# Nanobody mutations at the GspS interface

The target was GspS, a type II secretion system pilot lipoprotein from Serratia.

Target sequence: MKKLILLSFVSCNILLTGCATSTQSNTDPTLNGQHQQQLAALIAGSEYLKENCQRSDIPAMSVLTKTAISEAKKKQWPVDETLSDTLPTEARNIINRLNQDPTPVAQKCAYFNQSLATFIEASRRQ

Starting nanobody, numbered sequentially: QVQLVESGGGLVQAGGSLRLSCGASGTNFFLLPSGWYRQASGKQRELVASIISFDRTNYADSVKGRFTISRDNAKNTVYLQMNSLKPEDTAVYYCKASIWRGFNFGDYWGQGTQVTVSS

Modelled complex:
């Protein structure tokens, strides 16, 4: 019995909603400023925990900075040679503003303990 | 689970004021960029105002001097004060926040709140 059935299987264009790419471009100058702020915030929140929340287990600022830069590389964010110097400086500026923020210290400690746990664990493995 | 909930929208006459609020549950607004976007019928969603840090803000030119974004970290709330409202401000207003998720920063959106400015 003669019948060729050509079944063309176009397999595997499952567009996962969670796989939606960021609409942000690496060439956007405001995006790079936001990325640097986000990285500095990781460092600042971790250092705030060390200074104000009895988290003496948190590594030195230099280790936190290296960890933040490693995360940026994994995300394919722009990383230039000045970042290792600029991030600790920006982080200290953020810490100073955190100390002036009227939110109770206990609330800041609870927030940073919850939100930064994975980043801090990564920094300890360095 | 992270949820952003907008409130404070409604019907107002031109020249009037509204204050939108965006509350978060399951996270906090500390240090991370947040903002307000709007979408008028048949148009693309556009940035209205953003707050990147404690005092770094940006505004669309169409709202400068009339709208003010602010953040109350203790109340875990971002606000948009809208003064001198015009019919052109009619839109659905959305809260957006960047939020830490372990090593990642995710963008989250609220459900939106309707603002209607009558002439």
């Amino acid at each position: 019995m003669k019948k060729l059935i050509l079944l063309s299987f176009v397999s595997c264009n499952i567009l996962l909603t969670g796989c939606a790419t960021s609409t942000q471009s690496n060439t956007d100058p405001t995006l790079n400023g936001q990325h640097q702020q986000q990285l500095a915030a990781l460092i600042a929140g971790s250092e705030y925990l060390k200074e104000n929340c009895q988290r003496s287990d948190i590594p030195a600022m230099s280790v936190l900075t290296k960890t933040a830069i490693s995360e940026a590389k994994k995300k394919q964010w722009p990383v230039d040679e000045t970042l290792s110097d600029t991030l600790p400086t920006e982080a200290r500026n953020i810490i100073n503003r955190l100390n002036q923020d009227p939110t109770p210290v206990a609330q800041k400690c609870a927030y940073f303990n919850q939100s930064l746990a994975t980043f801090i664990e990564a920094s300890r493995r360095q | 689970q992270v949820q952003l909930v907008e409130s404070g929208g409604g019907l107002v006459q031109a020249g009037g004021s509204l204050r939108l609020s965006c509350g978060a549950s399951g996270t906090n607004f500390f240090l991370l960029p947040s903002g307000w976007y709007r979408q008028a019928s048949g148009k693309q969603r556009e940035l209205v105002a953003s707050i990147i840090s404690f005092d770094r803000t940006n505004y669309a030119d169409s709202v400068k001097g009339r709208f003010t974004i602010s953040r109350d970290n203790a109340k875990n709330t971002v606000y948009l004060q809208m003064n001198s409202l015009k019919p052109e401000d009619t839109a659905v207003y959305y809260c957006k926040a960047s939020i830490w998720r372990g090593f990642n920063f995710g963008d989250y959106w609220g459900q939106g709140t309707q603002v209607t400015v009558s002439s």

Nothing here was measured: all structures and effects on binding were computational predictions.

## CDR2 and the start of CDR1

The first variant combined S to T at position 53 with F to Y at position 54, both in CDR2. It was predicted to bind more strongly than the starting nanobody and became the template. S53 had only grazed target Q37, whereas T53 hydrogen-bonded to it and packed against both Q37 and I94. Y54 kept the ring's contacts with target R97, L98 and D101 and added a hydrogen bond to D101. Either mutation could have supplied the gain.

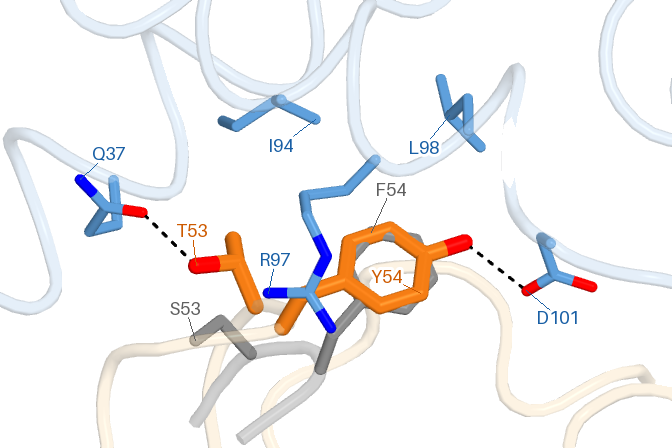
S53T and F54Y near target Q37, I94, R97, L98 and D101, with old side chains gray, new ones orange and target residues blue. Only one of the repeated predictions is pictured each time, with dashes for its possible hydrogen bonds; a bond that most other predictions lack is treated as absent in the text.

Computationally, N to V at position 28 in CDR1 bound less well than the template. Both residues rested on target Y111, so the local contacts did not explain the drop, though small rearrangements elsewhere may have contributed.

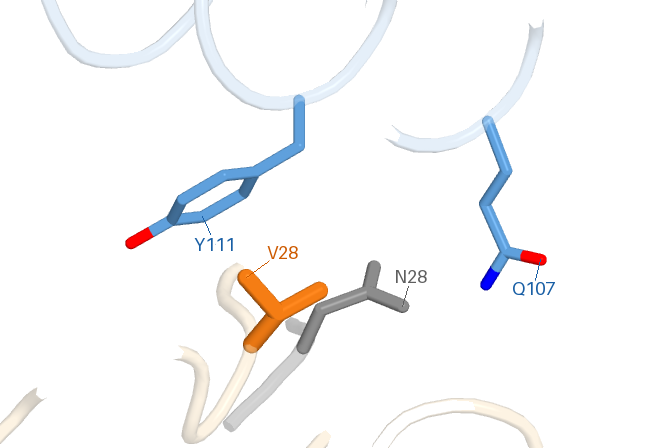
N28V beside target Q107 and Y111.

## The central patch around L42 and Y111

The effect of W to F at position 100 in CDR3 was unfavorable for predicted binding. The smaller ring still touched target L42, S115 and L116 but no longer reached A41, Y111 or F112. It probably covered too little of this largely hydrophobic surface.

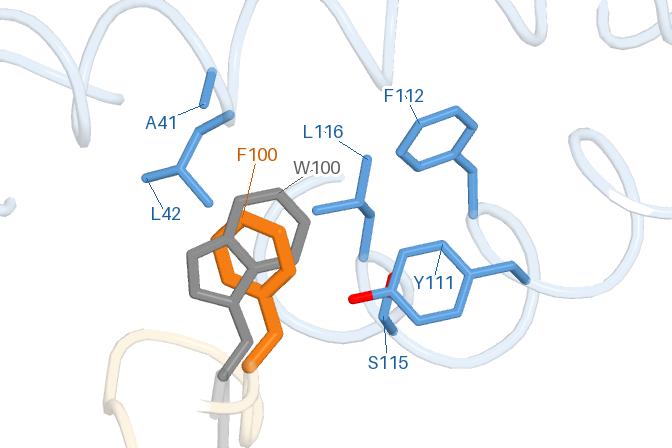
W100F among target A41, L42, Y111, F112, S115 and L116.

For the variant with P to G at position 33 in CDR1 and T to F at position 53, predicted binding deteriorated sharply, and no reliable complex emerged. P33 had lain against target Q38, and T53 had hydrogen-bonded to Q37. Glycine may have loosened the loop, or phenylalanine may have crowded a small polar site.

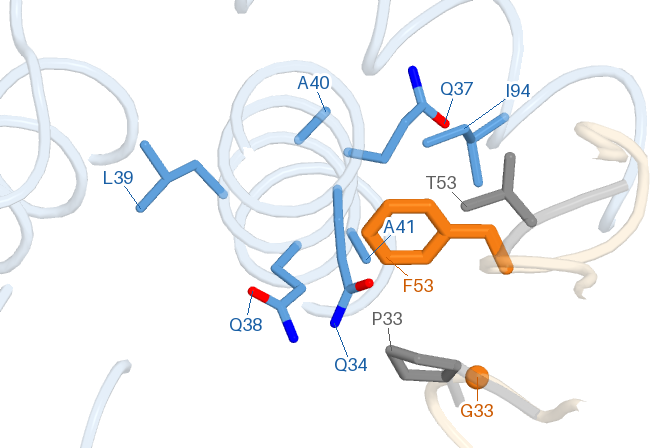
P33G and T53F laid onto the template's pose, near target Q34, Q37, Q38 and I94.

Following L to N at position 32 in CDR1, the binder was expected to hold the target more tightly, and it became the template. Leucine had hardly reached target Y111, while asparagine hydrogen-bonded to it. That bond plausibly outweighed the packing that binder W100 lost with target S115 and L116.

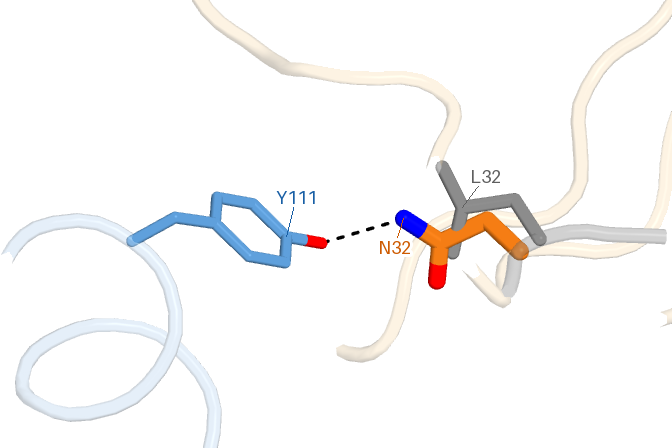
L32N next to target Y111.

## Position 54 and the CDR3 loop

With Y to P at position 54, the binder was predicted to bind far more weakly and could not be placed with confidence. Tyrosine had packed on target R97 and L98 and hydrogen-bonded to D101. Beyond removing that side chain, proline restricts the backbone and lacks an amide hydrogen, so it may have distorted CDR2.

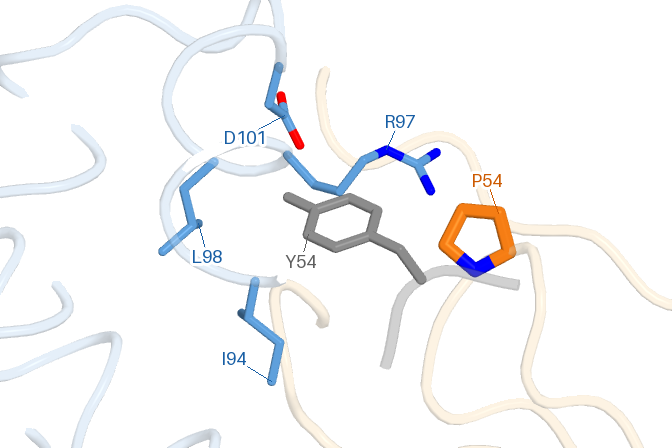
Y54P laid onto the template's pose, beside target I94, R97, L98 and D101.

In the calculations, Y to W at position 54 together with F to H at position 103 in CDR3 compared unfavorably with the template. W54 stayed on target R97 and L98 but lost the bond to D101. F103 had packed against target E71, T118, F119 and A122, whereas histidine only brushed E71 and T118. The binder also shifted and lost the bond from its N32 to target Y111, so neither mutation could be singled out.

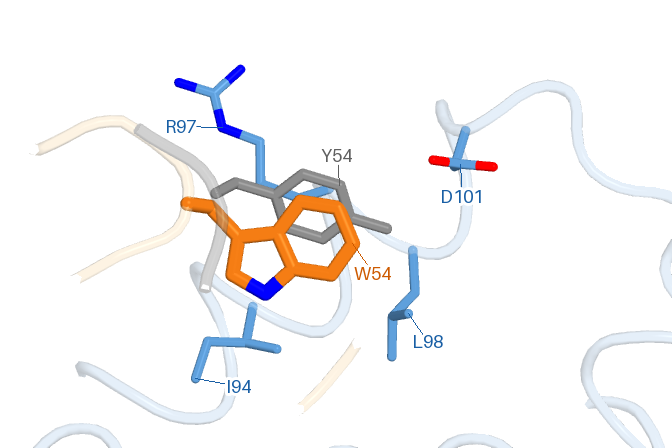
Y54W near target I94, R97, L98 and D101.

The mutation F to G at position 103 had a favorable predicted effect and was carried forward. The ring's packing and a backbone hydrogen bond to target K75 gave way to a backbone bond to T118. Binder W100 gained a hydrogen bond to the backbone of target S115, and binder F105 reached target L42. Glycine's flexibility may have let these neighboring aromatics settle better.

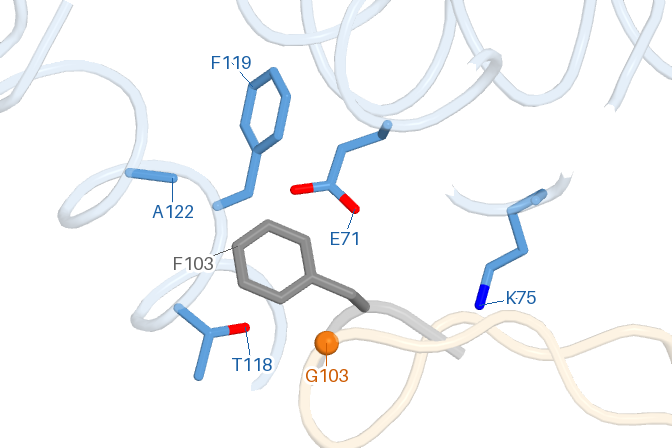
F103G beside target E71, K75, T118, F119 and A122.

For N to W at position 32 with N to T at position 104 in CDR3, predicted binding improved, making this the template. W32 still hydrogen-bonded to target Y111 and also packed on A41 and L116, a natural fit for a large ring with a hydrogen-bond donor. T104 gave up asparagine's bond to target K75, but the backbone of binder F105 formed one, and binder S98 gained bonds to target Q34 and Q38. The contribution of each mutation remained unresolved.

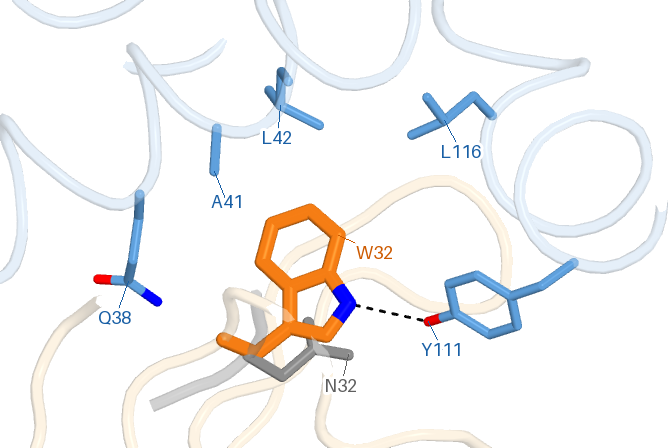
N32W among target Q38, A41, L42, Y111 and L116.

## CDR1 and CDR2 along the I94 to F112 surface

Following Y to D at position 54, the binder was expected to bind about as tightly as the template, which was retained. Aspartate lost the contacts with target L98 and D101 and sat near the like-charged E90, but it packed on R97 and made a backbone hydrogen bond there. Binder F30 spread onto target L98, D101 and F112, perhaps compensating.

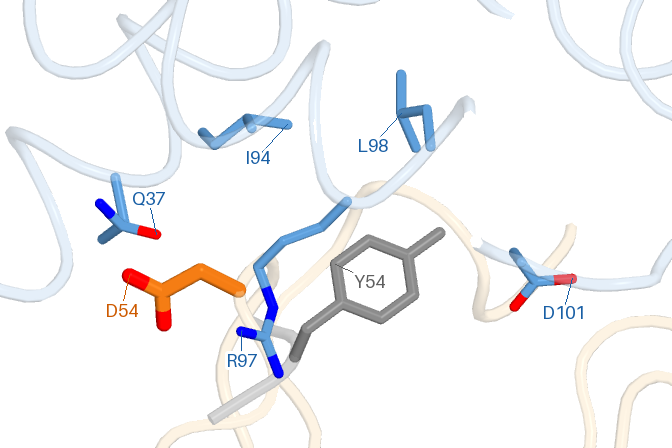
Y54D near target Q37, I94, R97, L98 and D101.

The next variant paired F to Y at position 30 in CDR1 with I to N at position 52 in CDR2. It was predicted to bind about as strongly as the template and was not kept. Y30 retained phenylalanine's packing on target T103, K108 and Y111, extended to L98 and F112, and hydrogen-bonded to D101. N52 touched target Q37 but lost Q34, and binder W32 lost its bond to target Y111. Gains and losses may have canceled.

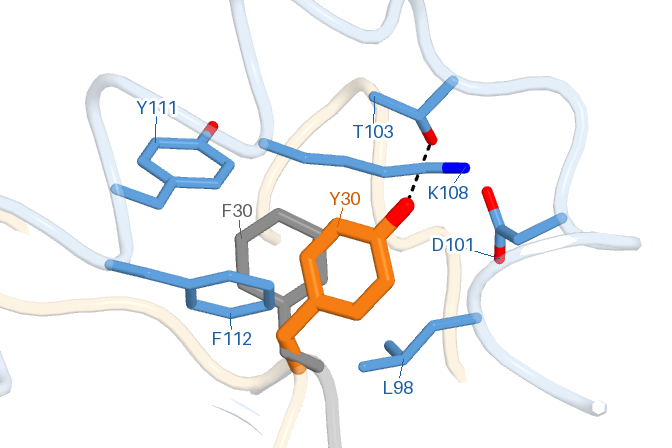
F30Y among target L98, D101, T103, K108, Y111 and F112.

Computationally, I to G at position 52 with Y to L at position 54 bound comparably to the template, which stayed in place. Glycine gave up nearly all of isoleucine's contact with target Q34 and Q37. The binder shifted, and L54 lay on target N93 and I94 instead of R97, L98 and D101, apparently an adequate alternative for a hydrophobic side chain.

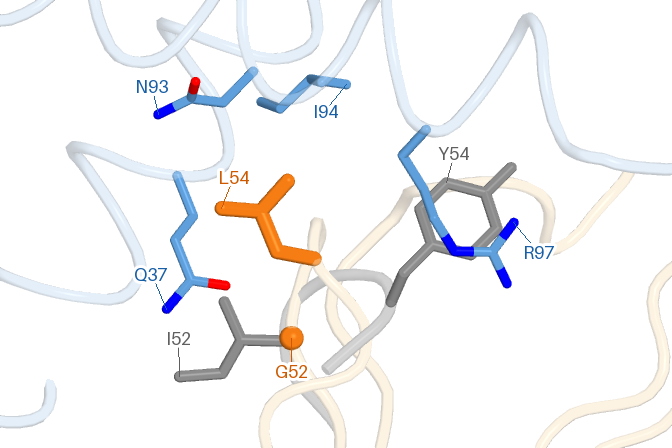
I52G and Y54L near target Q37, N93, I94 and R97, with the old binder laid onto the new pose.

The predicted effect of F to T at position 30 plus I to N at position 52 was roughly neutral, leaving the template unchanged. T30 touched target F112 in place of T103, K108 and Y111, and N52 again kept only Q37. Binder L31 left target I94 for G45 and L116, which may have offset the missing ring.

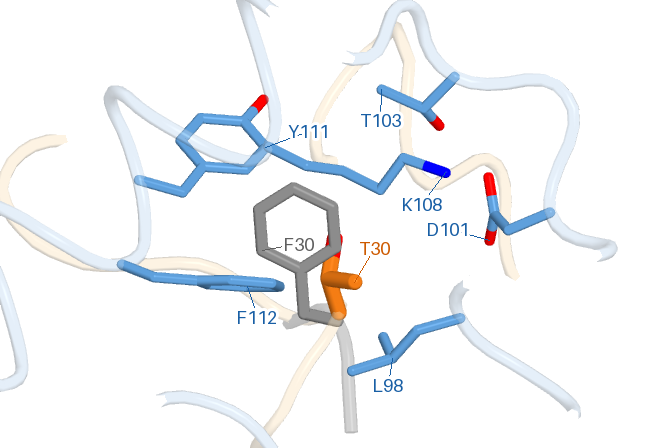
F30T near target L98, D101, T103, K108, Y111 and F112.

## The Q38 and R97 contacts

For S to G at position 98 with F to T at position 105, both in CDR3, predicted binding fell steeply. G98 kept the backbone hydrogen bond to target Q38 but lost serine's bond to Q34. T105 touched target K75 and W77 but lacked the ring's packing on Q38 and L42, and binder W100 lost its bond to target S115. Either mutation, or both, may have unseated CDR3.

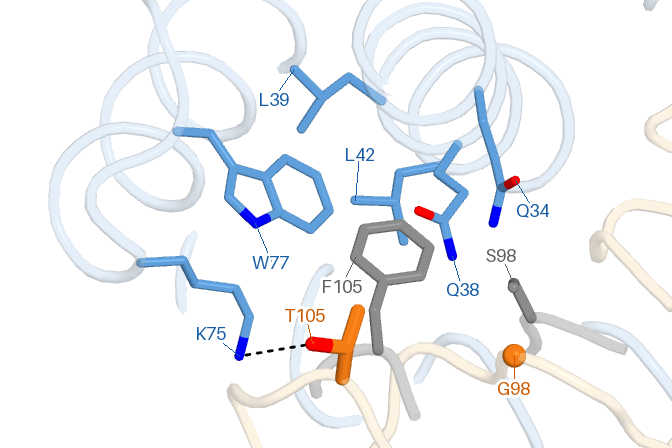
S98G and F105T among target Q34, Q38, L42, K75 and W77.

Following F to N at position 30 and D to W at position 55 in CDR2, binding was expected to stay about level, and the template was kept. In a shifted pose, N30 traded the ring's contacts for one with target F112. W55 replaced the salt bridge to target R97 with packing on N93 and R97, which may have made up for it.

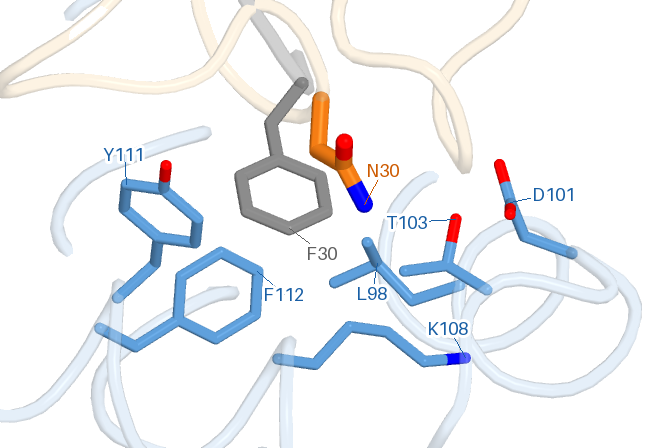
F30N near target L98, D101, T103, K108, Y111 and F112.

## The resulting interface

The best design carried W32, T53, Y54, G103 and T104. It was predicted to bind far better than the start, with a confidently modelled interface.

Final sequence: QVQLVESGGGLVQAGGSLRLSCGASGTNFFLWPSGWYRQASGKQRELVASIITYDRTNYADSVKGRFTISRDNAKNTVYLQMNSLKPEDTAVYYCKASIWRGGTFGDYWGQGTQVTVSS

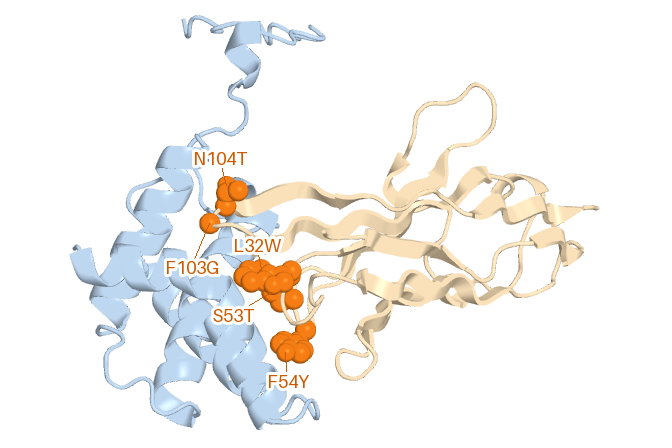
The final complex, with the target pale blue, the binder pale orange and side chains that differ from the start as orange spheres.

The predictions favored large aromatics over the target's hydrophobic center. Binder W32 packed on target A41 and L116 while hydrogen-bonding to Y111, W100 covered L42 and F119, and F105 lay on Q38, L42 and W77. Binder L31, never mutated, added hydrophobic packing on target I94, L98 and F112. Small polar residues suited the target's glutamines, with binder T53 bonding to Q37 and S98 to Q34. At position 103, glycine was preferred to phenylalanine.

Positions 30, 52, 54 and 55 were more forgiving, although mostly varied in pairs. Tyrosine at 54 served well against target R97, L98 and D101, but was not essential. The predictions argued most strongly against proline at 54, G33 with F53, and G98 with T105. They also disfavored valine at 28, phenylalanine at 100, and W54 with H103.